The target was a bacterial DUF493 domain-containing protein, and the sequence used may be just one domain of it. Its site consisted of a β-strand, the loop and helix preceding it, and part of a second strand.

Target sequence: MIVLNGCRQKIEMSYPCSWVYKIIGREQEELRAAVAEVVQARECLVSLANSSSGGKYLCLDVELVVVSTEDREGQYLALKGHPAVVMVL

Starting nanobody (VHH): DVQLVESGGGLVQPGGSLRLSCAASGFTSSIGGMGWFRQAPGKEREFIGAISWRSGNTFYAVSVKGRFTISRDNSKNTLYLQMNSLRPEDTAVYYCAANVGRYNFDVEAFAYWGQGTLVTVSS

Co-folded model of the target and the binder:
Amino acid sequence: MIVLNGCRQKIEMSYPCSWVYKIIGREQEELRAAVAEVVQARECLVSLANSSSGGKYLCLDVELVVVSTEDREGQYLALKGHPAVVMVL
Amino acid sequence: DVQLVESGGGLVQPGGSLRLSCAASGFTSSIGGMGWFRQAPGKEREFIGAISWRSGNTFYAVSVKGRFTISRDNSKNTLYLQMNSLRPEDTAVYYCAANVGRYNFDVEAFAYWGQGTLVTVSS
Repeated sequence: MIVLNGCRQKIEMSYPCSWVYKIIGREQEELRAAVAEVVQARECLVSLANSSSGGKYLCLDVELVVVSTEDREGQYLALKGHPAVVMVL
Repeated sequence: DVQLVESGGGLVQPGGSLRLSCAASGFTSSIGGMGWFRQAPGKEREFIGAISWRSGNTFYAVSVKGRFTISRDNSKNTLYLQMNSLRPEDTAVYYCAANVGRYNFDVEAFAYWGQGTLVTVSS
């Protein structure tokens, strides 16, 4: 079980809330483009996380407001499904 | 011409408060969002926070959460930064930045920048 920032469990009804997806990929520009393509008009903050600076992978933090468990999980699946995205935490 | 003009910087004692303003003008496209950054001497530029121009949603760096508040006045196209409980470590040049035509805010891709306003926190 991974503890995620903002909303901890899917039955807690603290929505809307801020949620951070950690998006893992190989190339910074490709990963940034992938996030932009997936989130499109949805408001979010994208920033480089400092966790994989020495390896083959980098991590972007994508922070946005989620309004329900379905919303949070749908956004997770959309990010995970993009070819440039290796993993979403 | 796009211009971002910061004001309100100055000298303040530790524990004090200061309010910065950033007047935005000359945009021909819709402002997507605006944010604040700072750069202390000898350090890299640090993201402080941002606000969506359309929705008013705010995002903050952990280092300032709880002490700094970002707000906007859409009628004046002006961004504000309220800084409370100031510490010597907050001494920096503070920059206003903006993006247009976007609904996501990439910290590394803000397109427009002001000239900066100096904030000094010192006894």

All structures and outcomes here were computed, and none was tested by experiment. Residues are numbered sequentially along each chain, with no antibody scheme.

In the starting model, the binder's CDR3 ran along the target strand, with Phe105 and Val107 making backbone hydrogen bonds to the stretch from target Cys44 to Val46. Binder Asp106 formed a salt bridge with target Arg32. From CDR2, Ser52, Ser55 and Asn57 hydrogen-bonded to target Glu43, while framework Phe47 rested on target Leu45. Each variant was made from and compared with the template, meaning the best design up to that point.

F59V shortened a CDR2 residue whose ring lay against target Cys44, Leu45 and Glu63. The predicted verdict was an impaired binder, and the template kept Phe59. The variant could not be placed on the target with confidence. Valine probably lacked the reach to cover the surface under the ring.

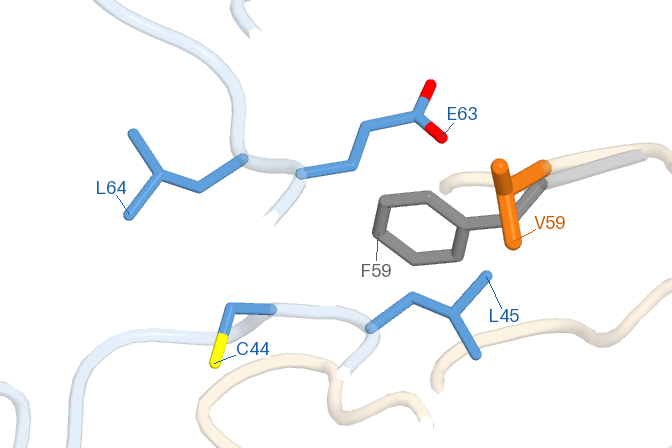
F59V laid onto the earlier design's pose, with the old side chain gray, the new one orange, and target Cys44, Leu45, Glu63 and Leu64 blue. Throughout, dashed lines are the polar contacts of just the one model drawn; the discussion ignores those that don't recur across predictions.

Y103I replaced a CDR3 tyrosine that touched Ala41 and Glu43 in the target loop. With this swap, the nanobody was predicted to bind about equally well, and the template stayed as it was. Isoleucine kept only the Ala41 contact, which suggested that packing against Glu43 from here added little.

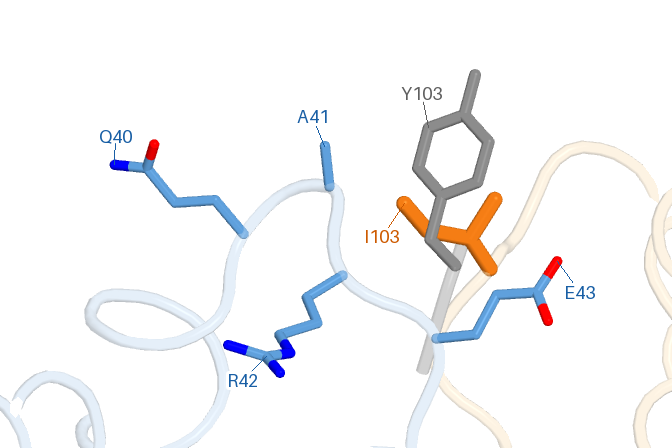
Y103I beside target Gln40, Ala41, Arg42 and Glu43.

Y103G removed altogether the side chain that had leaned on target Ala41 and Glu43. Under this variant, the modelled interaction was essentially unaffected, and Tyr103 remained. Glycine only grazed the target from Ala41 to Cys44, so the design at this stage seemed to depend little on the side chain at 103.

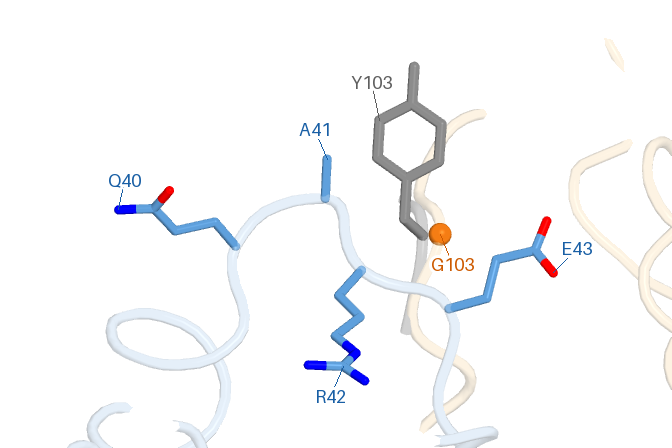
Y103G beside target Gln40, Ala41, Arg42 and Glu43.

N104G stripped the side chain from the next CDR3 residue, which had contacted target Cys44. Once it was in the sequence, predicted affinity was lower, and the swap was dropped. No reliable binding arrangement emerged. Glycine may have both given up useful packing and loosened the loop just before its pairing with the target strand.

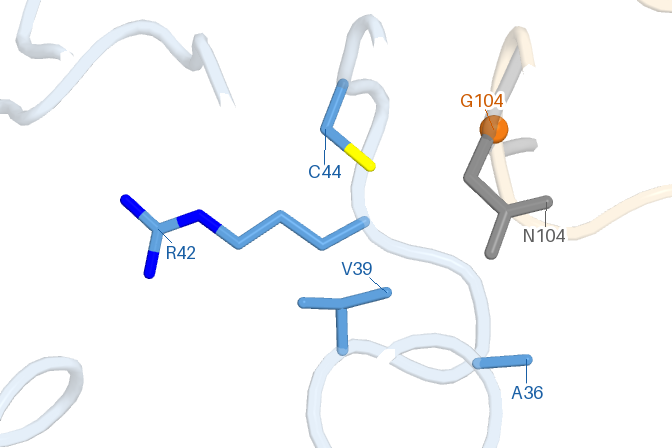
N104G with target Ala36, Val39, Arg42 and Cys44.

F105I changed a CDR3 residue that lay on target Leu45 and shared backbone hydrogen bonds with Cys44 and Val46. Its computed effect on binding was favorable, and the variant became the template. Isoleucine made the same contacts, so these did not explain the gain. One possibility was that its β-branched side chain favored the extended backbone needed for strand pairing.

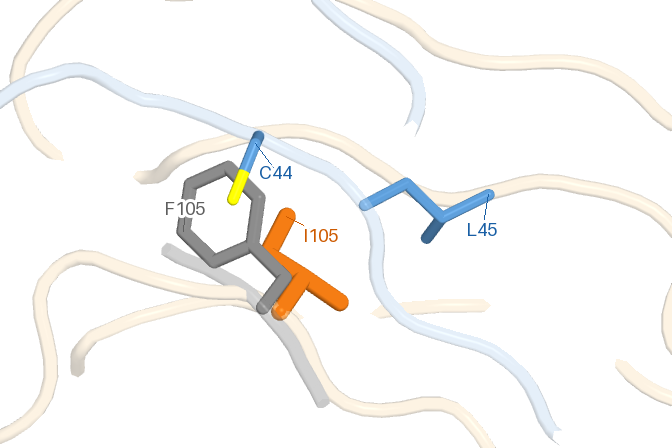
F105I with target Cys44 and Leu45.

N104I put a hydrophobic side chain in place of the asparagine that touched target Cys44. The predicted verdict was a greatly improved binder, and Ile104 joined Ile105 in the template. The new side chain reached Ala36 and Val39 on the target helix as well as Cys44 and Val46 on the strand. Binder Tyr103 picked up packing on target Glu43 and a backbone hydrogen bond with Cys44, while binder Asp106 lost contact with Val46. Isoleucine probably filled a nonpolar hollow between helix and strand that asparagine suited poorly and glycine left empty.

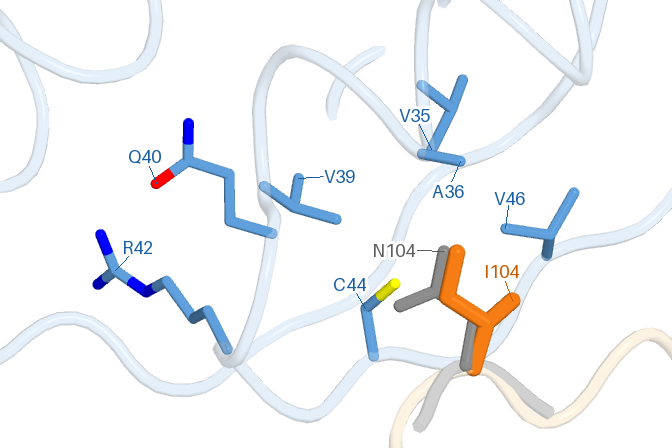
N104I among target Val35, Ala36, Val39, Cys44 and Val46.

S52N lengthened a CDR2 residue that hydrogen-bonded to target Glu43. The nanobody was expected to bind about as well with the swap as without, so Ser52 stayed. Asparagine still touched Glu43 but made no hydrogen bond to it. Binder Ser55 and Asn57 may have been enough to satisfy the carboxylate.

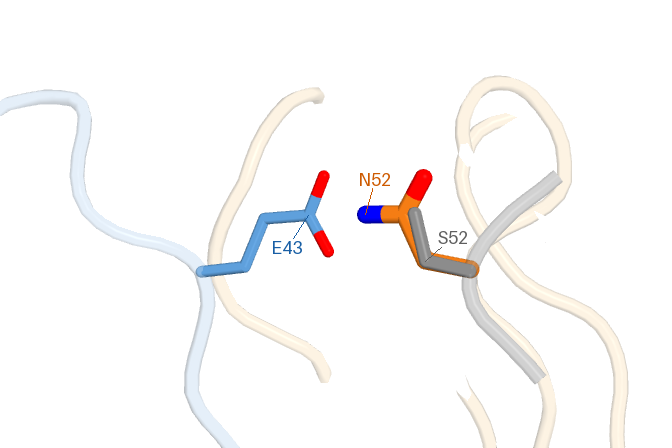
S52N next to target Glu43.

N99D introduced a negative charge at a CDR3 position with no persistent target contact. In this variant, the predicted interaction was about the same, and the swap was not kept. Aspartate found no steady partner either, and was presumably too distant for its charge to matter.

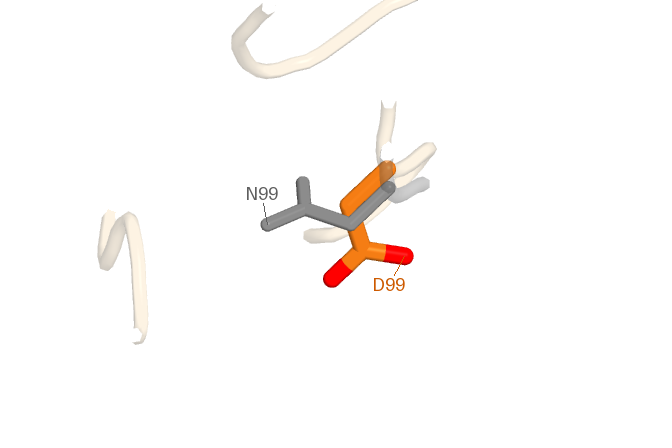
N99D, with no target residue close enough to be drawn.

I105L substituted an isomer for the isoleucine that sat on target Leu45 and paired with the backbone of Cys44 and Val46. Once leucine was in place, computed affinity was lower, and Ile105 was retained. The contacts again showed no difference. Leucine, like phenylalanine, has no branch at the β-carbon, which supported the idea that shape or strand preference mattered beyond hydrophobicity.

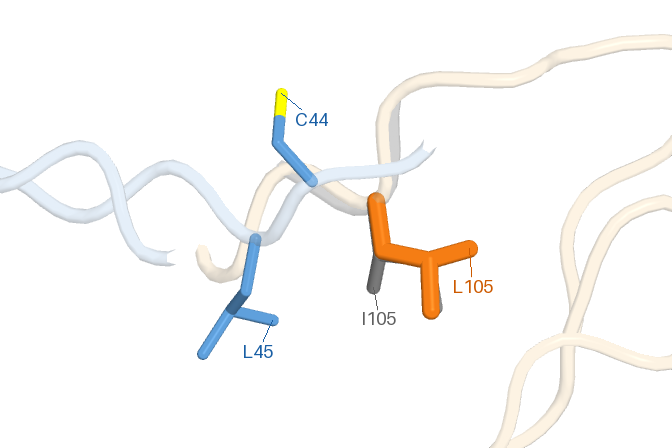
I105L with target Cys44 and Leu45.

I105F restored the original residue over target Leu45 and the Cys44 and Val46 backbone, now with Ile104 beside it. The computed call was strongly unfavorable, and the template was left alone. Phenylalanine held the local contacts, but binder Tyr103 came away from target Glu43. Binder Glu108 also lost the packing on target Ser47 and the hydrogen bond to the Leu48 backbone that it had in the template. The larger ring seemed to disturb the seating of CDR3 on both sides.

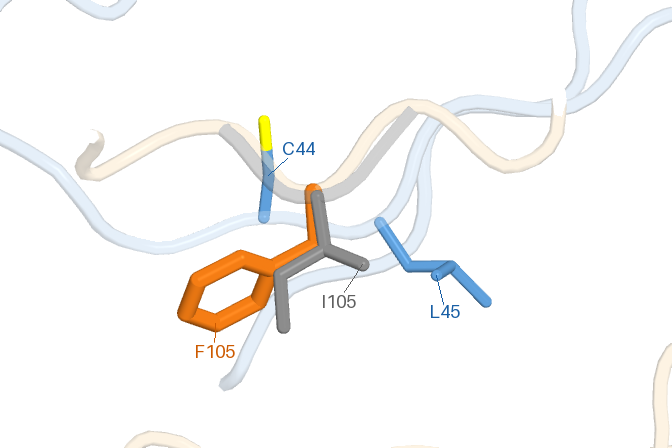
I105F with target Cys44 and Leu45.

D106L exchanged the CDR3 aspartate that formed a salt bridge with target Arg32 for a nonpolar residue. The predicted verdict was a severely impaired binder, so Asp106 stayed. Leucine lay against target Arg32 and Val46, but that packing apparently could not make up for the lost charge pair.

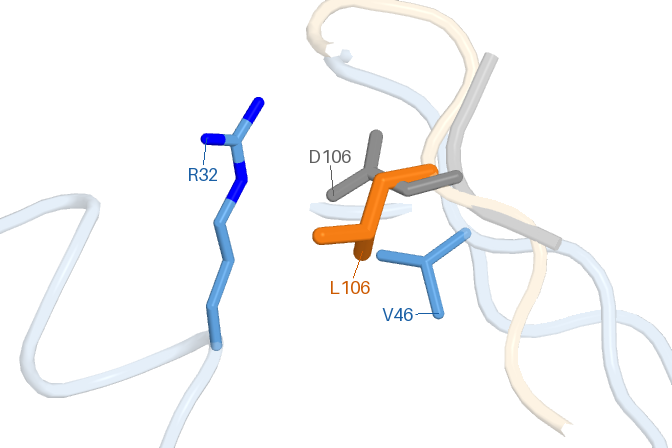
D106L with target Arg32 and Val46.

A109K placed a long, positive side chain where a CDR3 alanine had made no lasting target contact. With this swap, the nanobody was predicted to bind better, and Lys109 entered the template. It formed a salt bridge with Glu29 on the target helix and lay against Arg32, while binder Asp106 regained contact with target Val46. The added interactions probably outweighed the repulsion between the lysine and nearby Arg32.

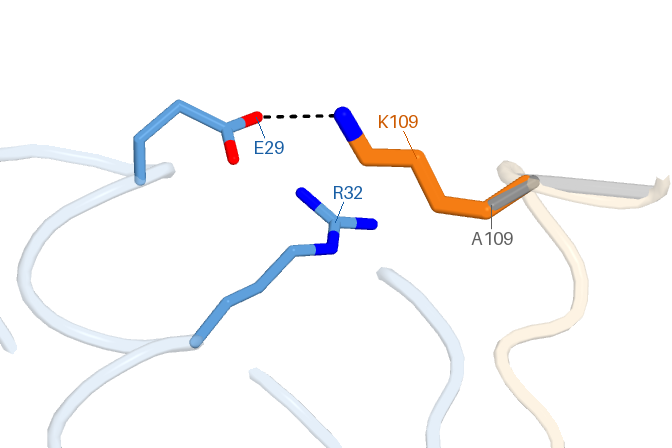
A109K with target Glu29 and Arg32.

N57S shortened another CDR2 hydrogen-bond partner of target Glu43. Under this variant, modelled binding was largely unaffected, and Asn57 remained. Serine only brushed the glutamate. Together with S52N, this suggested that the design could spare an individual hydrogen bond there.

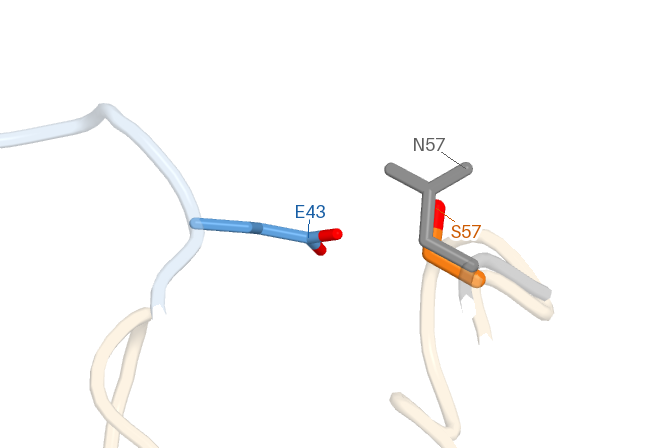
N57S next to target Glu43.

I105F was then made in the template carrying Lys109, where Ile105 still touched target Leu45 and paired with Cys44 and Val46. Once phenylalanine was back, expected affinity was lower, and Ile105 stayed. The backbone bonds survived, but the ring met target Glu43 instead of Leu45. Binder Glu108 traded its salt bridge with target Arg32 for simple packing, and lost its Ser47 contact and its bond to the Leu48 backbone. As before, bulk at 105 appeared to unsettle residues further along the loop.

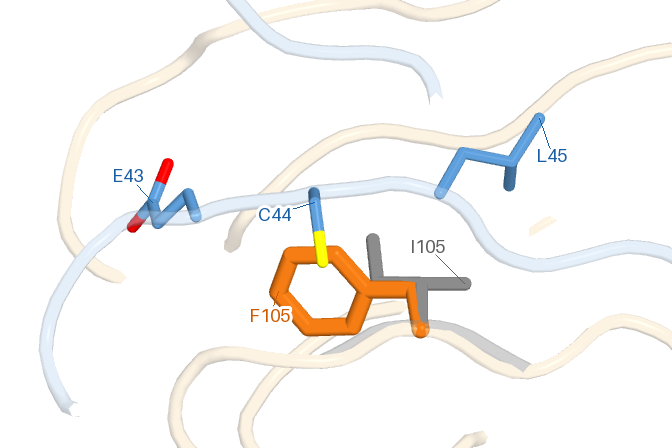
I105F with target Glu43, Cys44 and Leu45.

V100T made a CDR3 residue more polar at a position with no consistent target contact. Its computed effect on binding was neutral, and Val100 was kept. Threonine did not engage the target either, and its similar shape probably left the loop undisturbed.

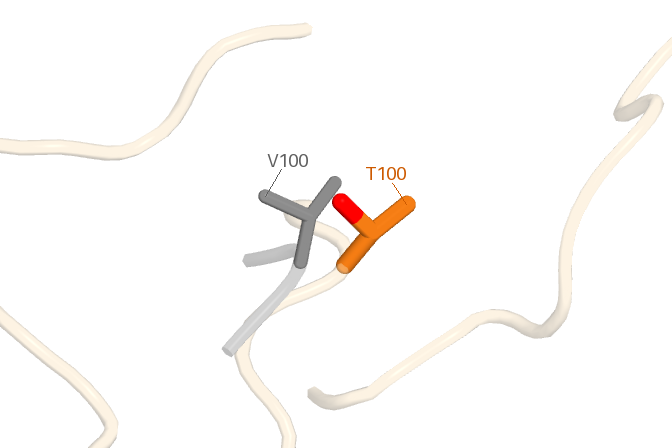
V100T, with no target residue near enough to be drawn.

V107F enlarged a CDR3 residue that nestled against target Leu45 and Ser47 and shared a backbone hydrogen bond with Val46. The predicted verdict was a much poorer binder, and the swap was discarded. The model gave no trustworthy placement for the variant. The ring was plausibly too large to fit while the two backbones stayed paired.

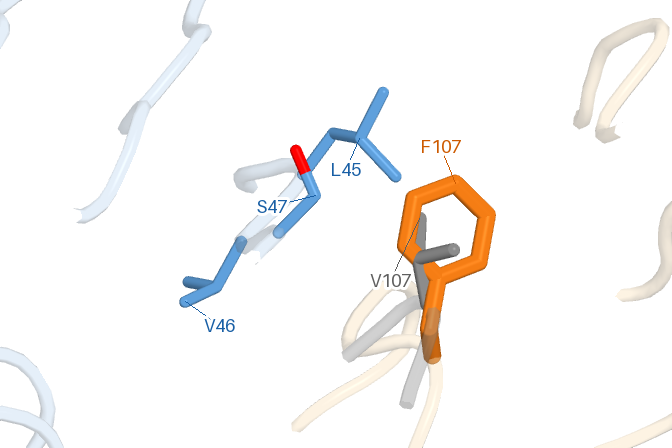
V107F with target Leu45, Val46 and Ser47.

V107M put a flexible, unbranched chain in place of the same valine, over target Leu45, Val46 and Ser47. With methionine there, the nanobody was predicted to bind far worse, so Val107 remained. The backbone bond and the Ser47 contact persisted, but packing on Leu45 was gone. Binder Glu108 merely touched target Arg32 instead of forming a salt bridge, and let go of Ser47 and the Leu48 backbone. Both swaps at 107 pointed to a need for a compact, β-branched residue.

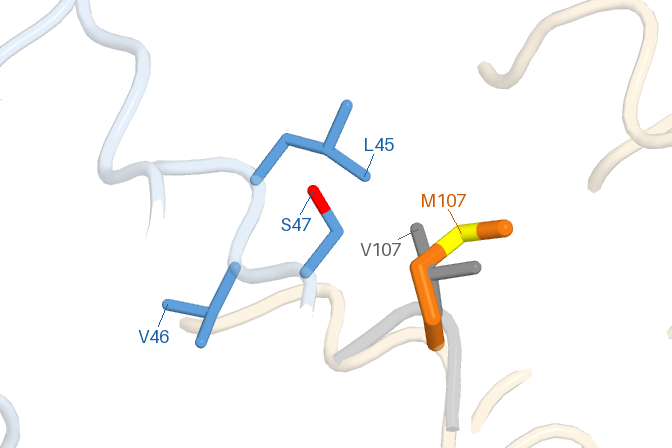
V107M with target Leu45, Val46 and Ser47.

F59Y added a hydroxyl to the CDR2 ring that covered target Cys44, Leu45 and Glu63. Under this variant, the predicted interaction was about the same, and Phe59 stayed. Tyrosine kept Leu45 and Glu63 but not Cys44, and binder Tyr103 lost its packing on target Glu43. Set beside F59V, this suggested that a large aromatic side chain was the useful feature at 59.

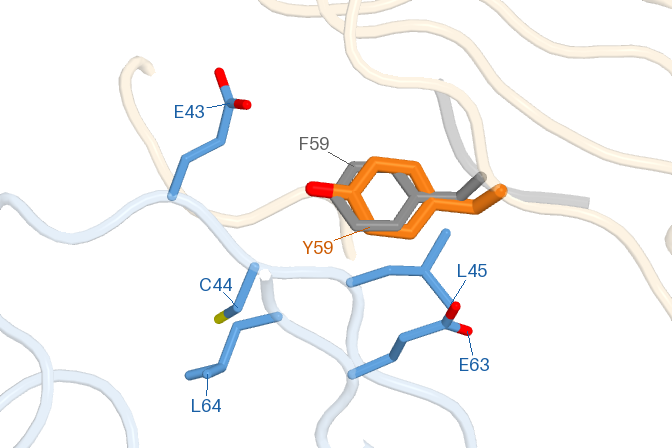
F59Y with target Glu43, Cys44, Leu45, Glu63 and Leu64.

The best design overall carried N104I, F105I and A109K. It was predicted to bind far better than the starting nanobody, and its interface was modelled with confidence.

Final sequence: DVQLVESGGGLVQPGGSLRLSCAASGFTSSIGGMGWFRQAPGKEREFIGAISWRSGNTFYAVSVKGRFTISRDNSKNTLYLQMNSLRPEDTAVYYCAANVGRYIIDVEKFAYWGQGTLVTVSS

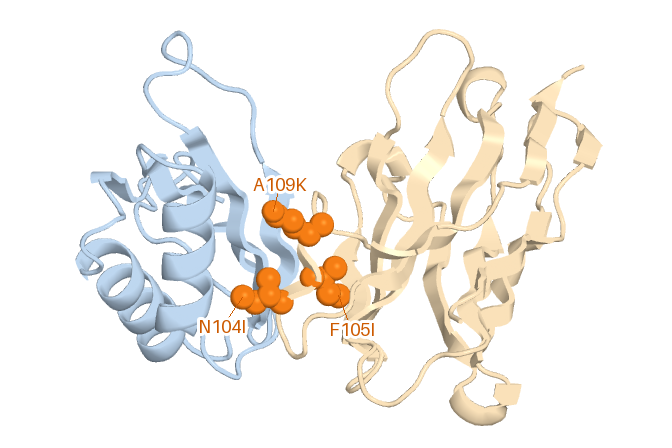
The whole final complex, with the target pale blue, the binder pale orange and the side chains that differ from the start as orange spheres.

The predictions favored a binder whose CDR3 paired backbone to backbone with target Cys44 and Val46, supported by β-branched hydrophobic side chains. Binder Ile104 reached between the target's helix and strand, and Ile105 and Val107 both lay against target Leu45. Beyond that stretch, the favored residues were charged, with binder Asp106 and Glu108 meeting target Arg32 and binder Lys109 meeting target Glu29, although Glu108 itself was never swapped. In CDR2, either phenylalanine or tyrosine served at 59. Binder positions 52, 57, 99, 100 and 103 tolerated the single swaps tried. The changes to avoid, by these predictions, were valine at 59, glycine at 104, leucine or phenylalanine at 105, a nonpolar replacement for the acid at 106, and longer or bulkier side chains at 107.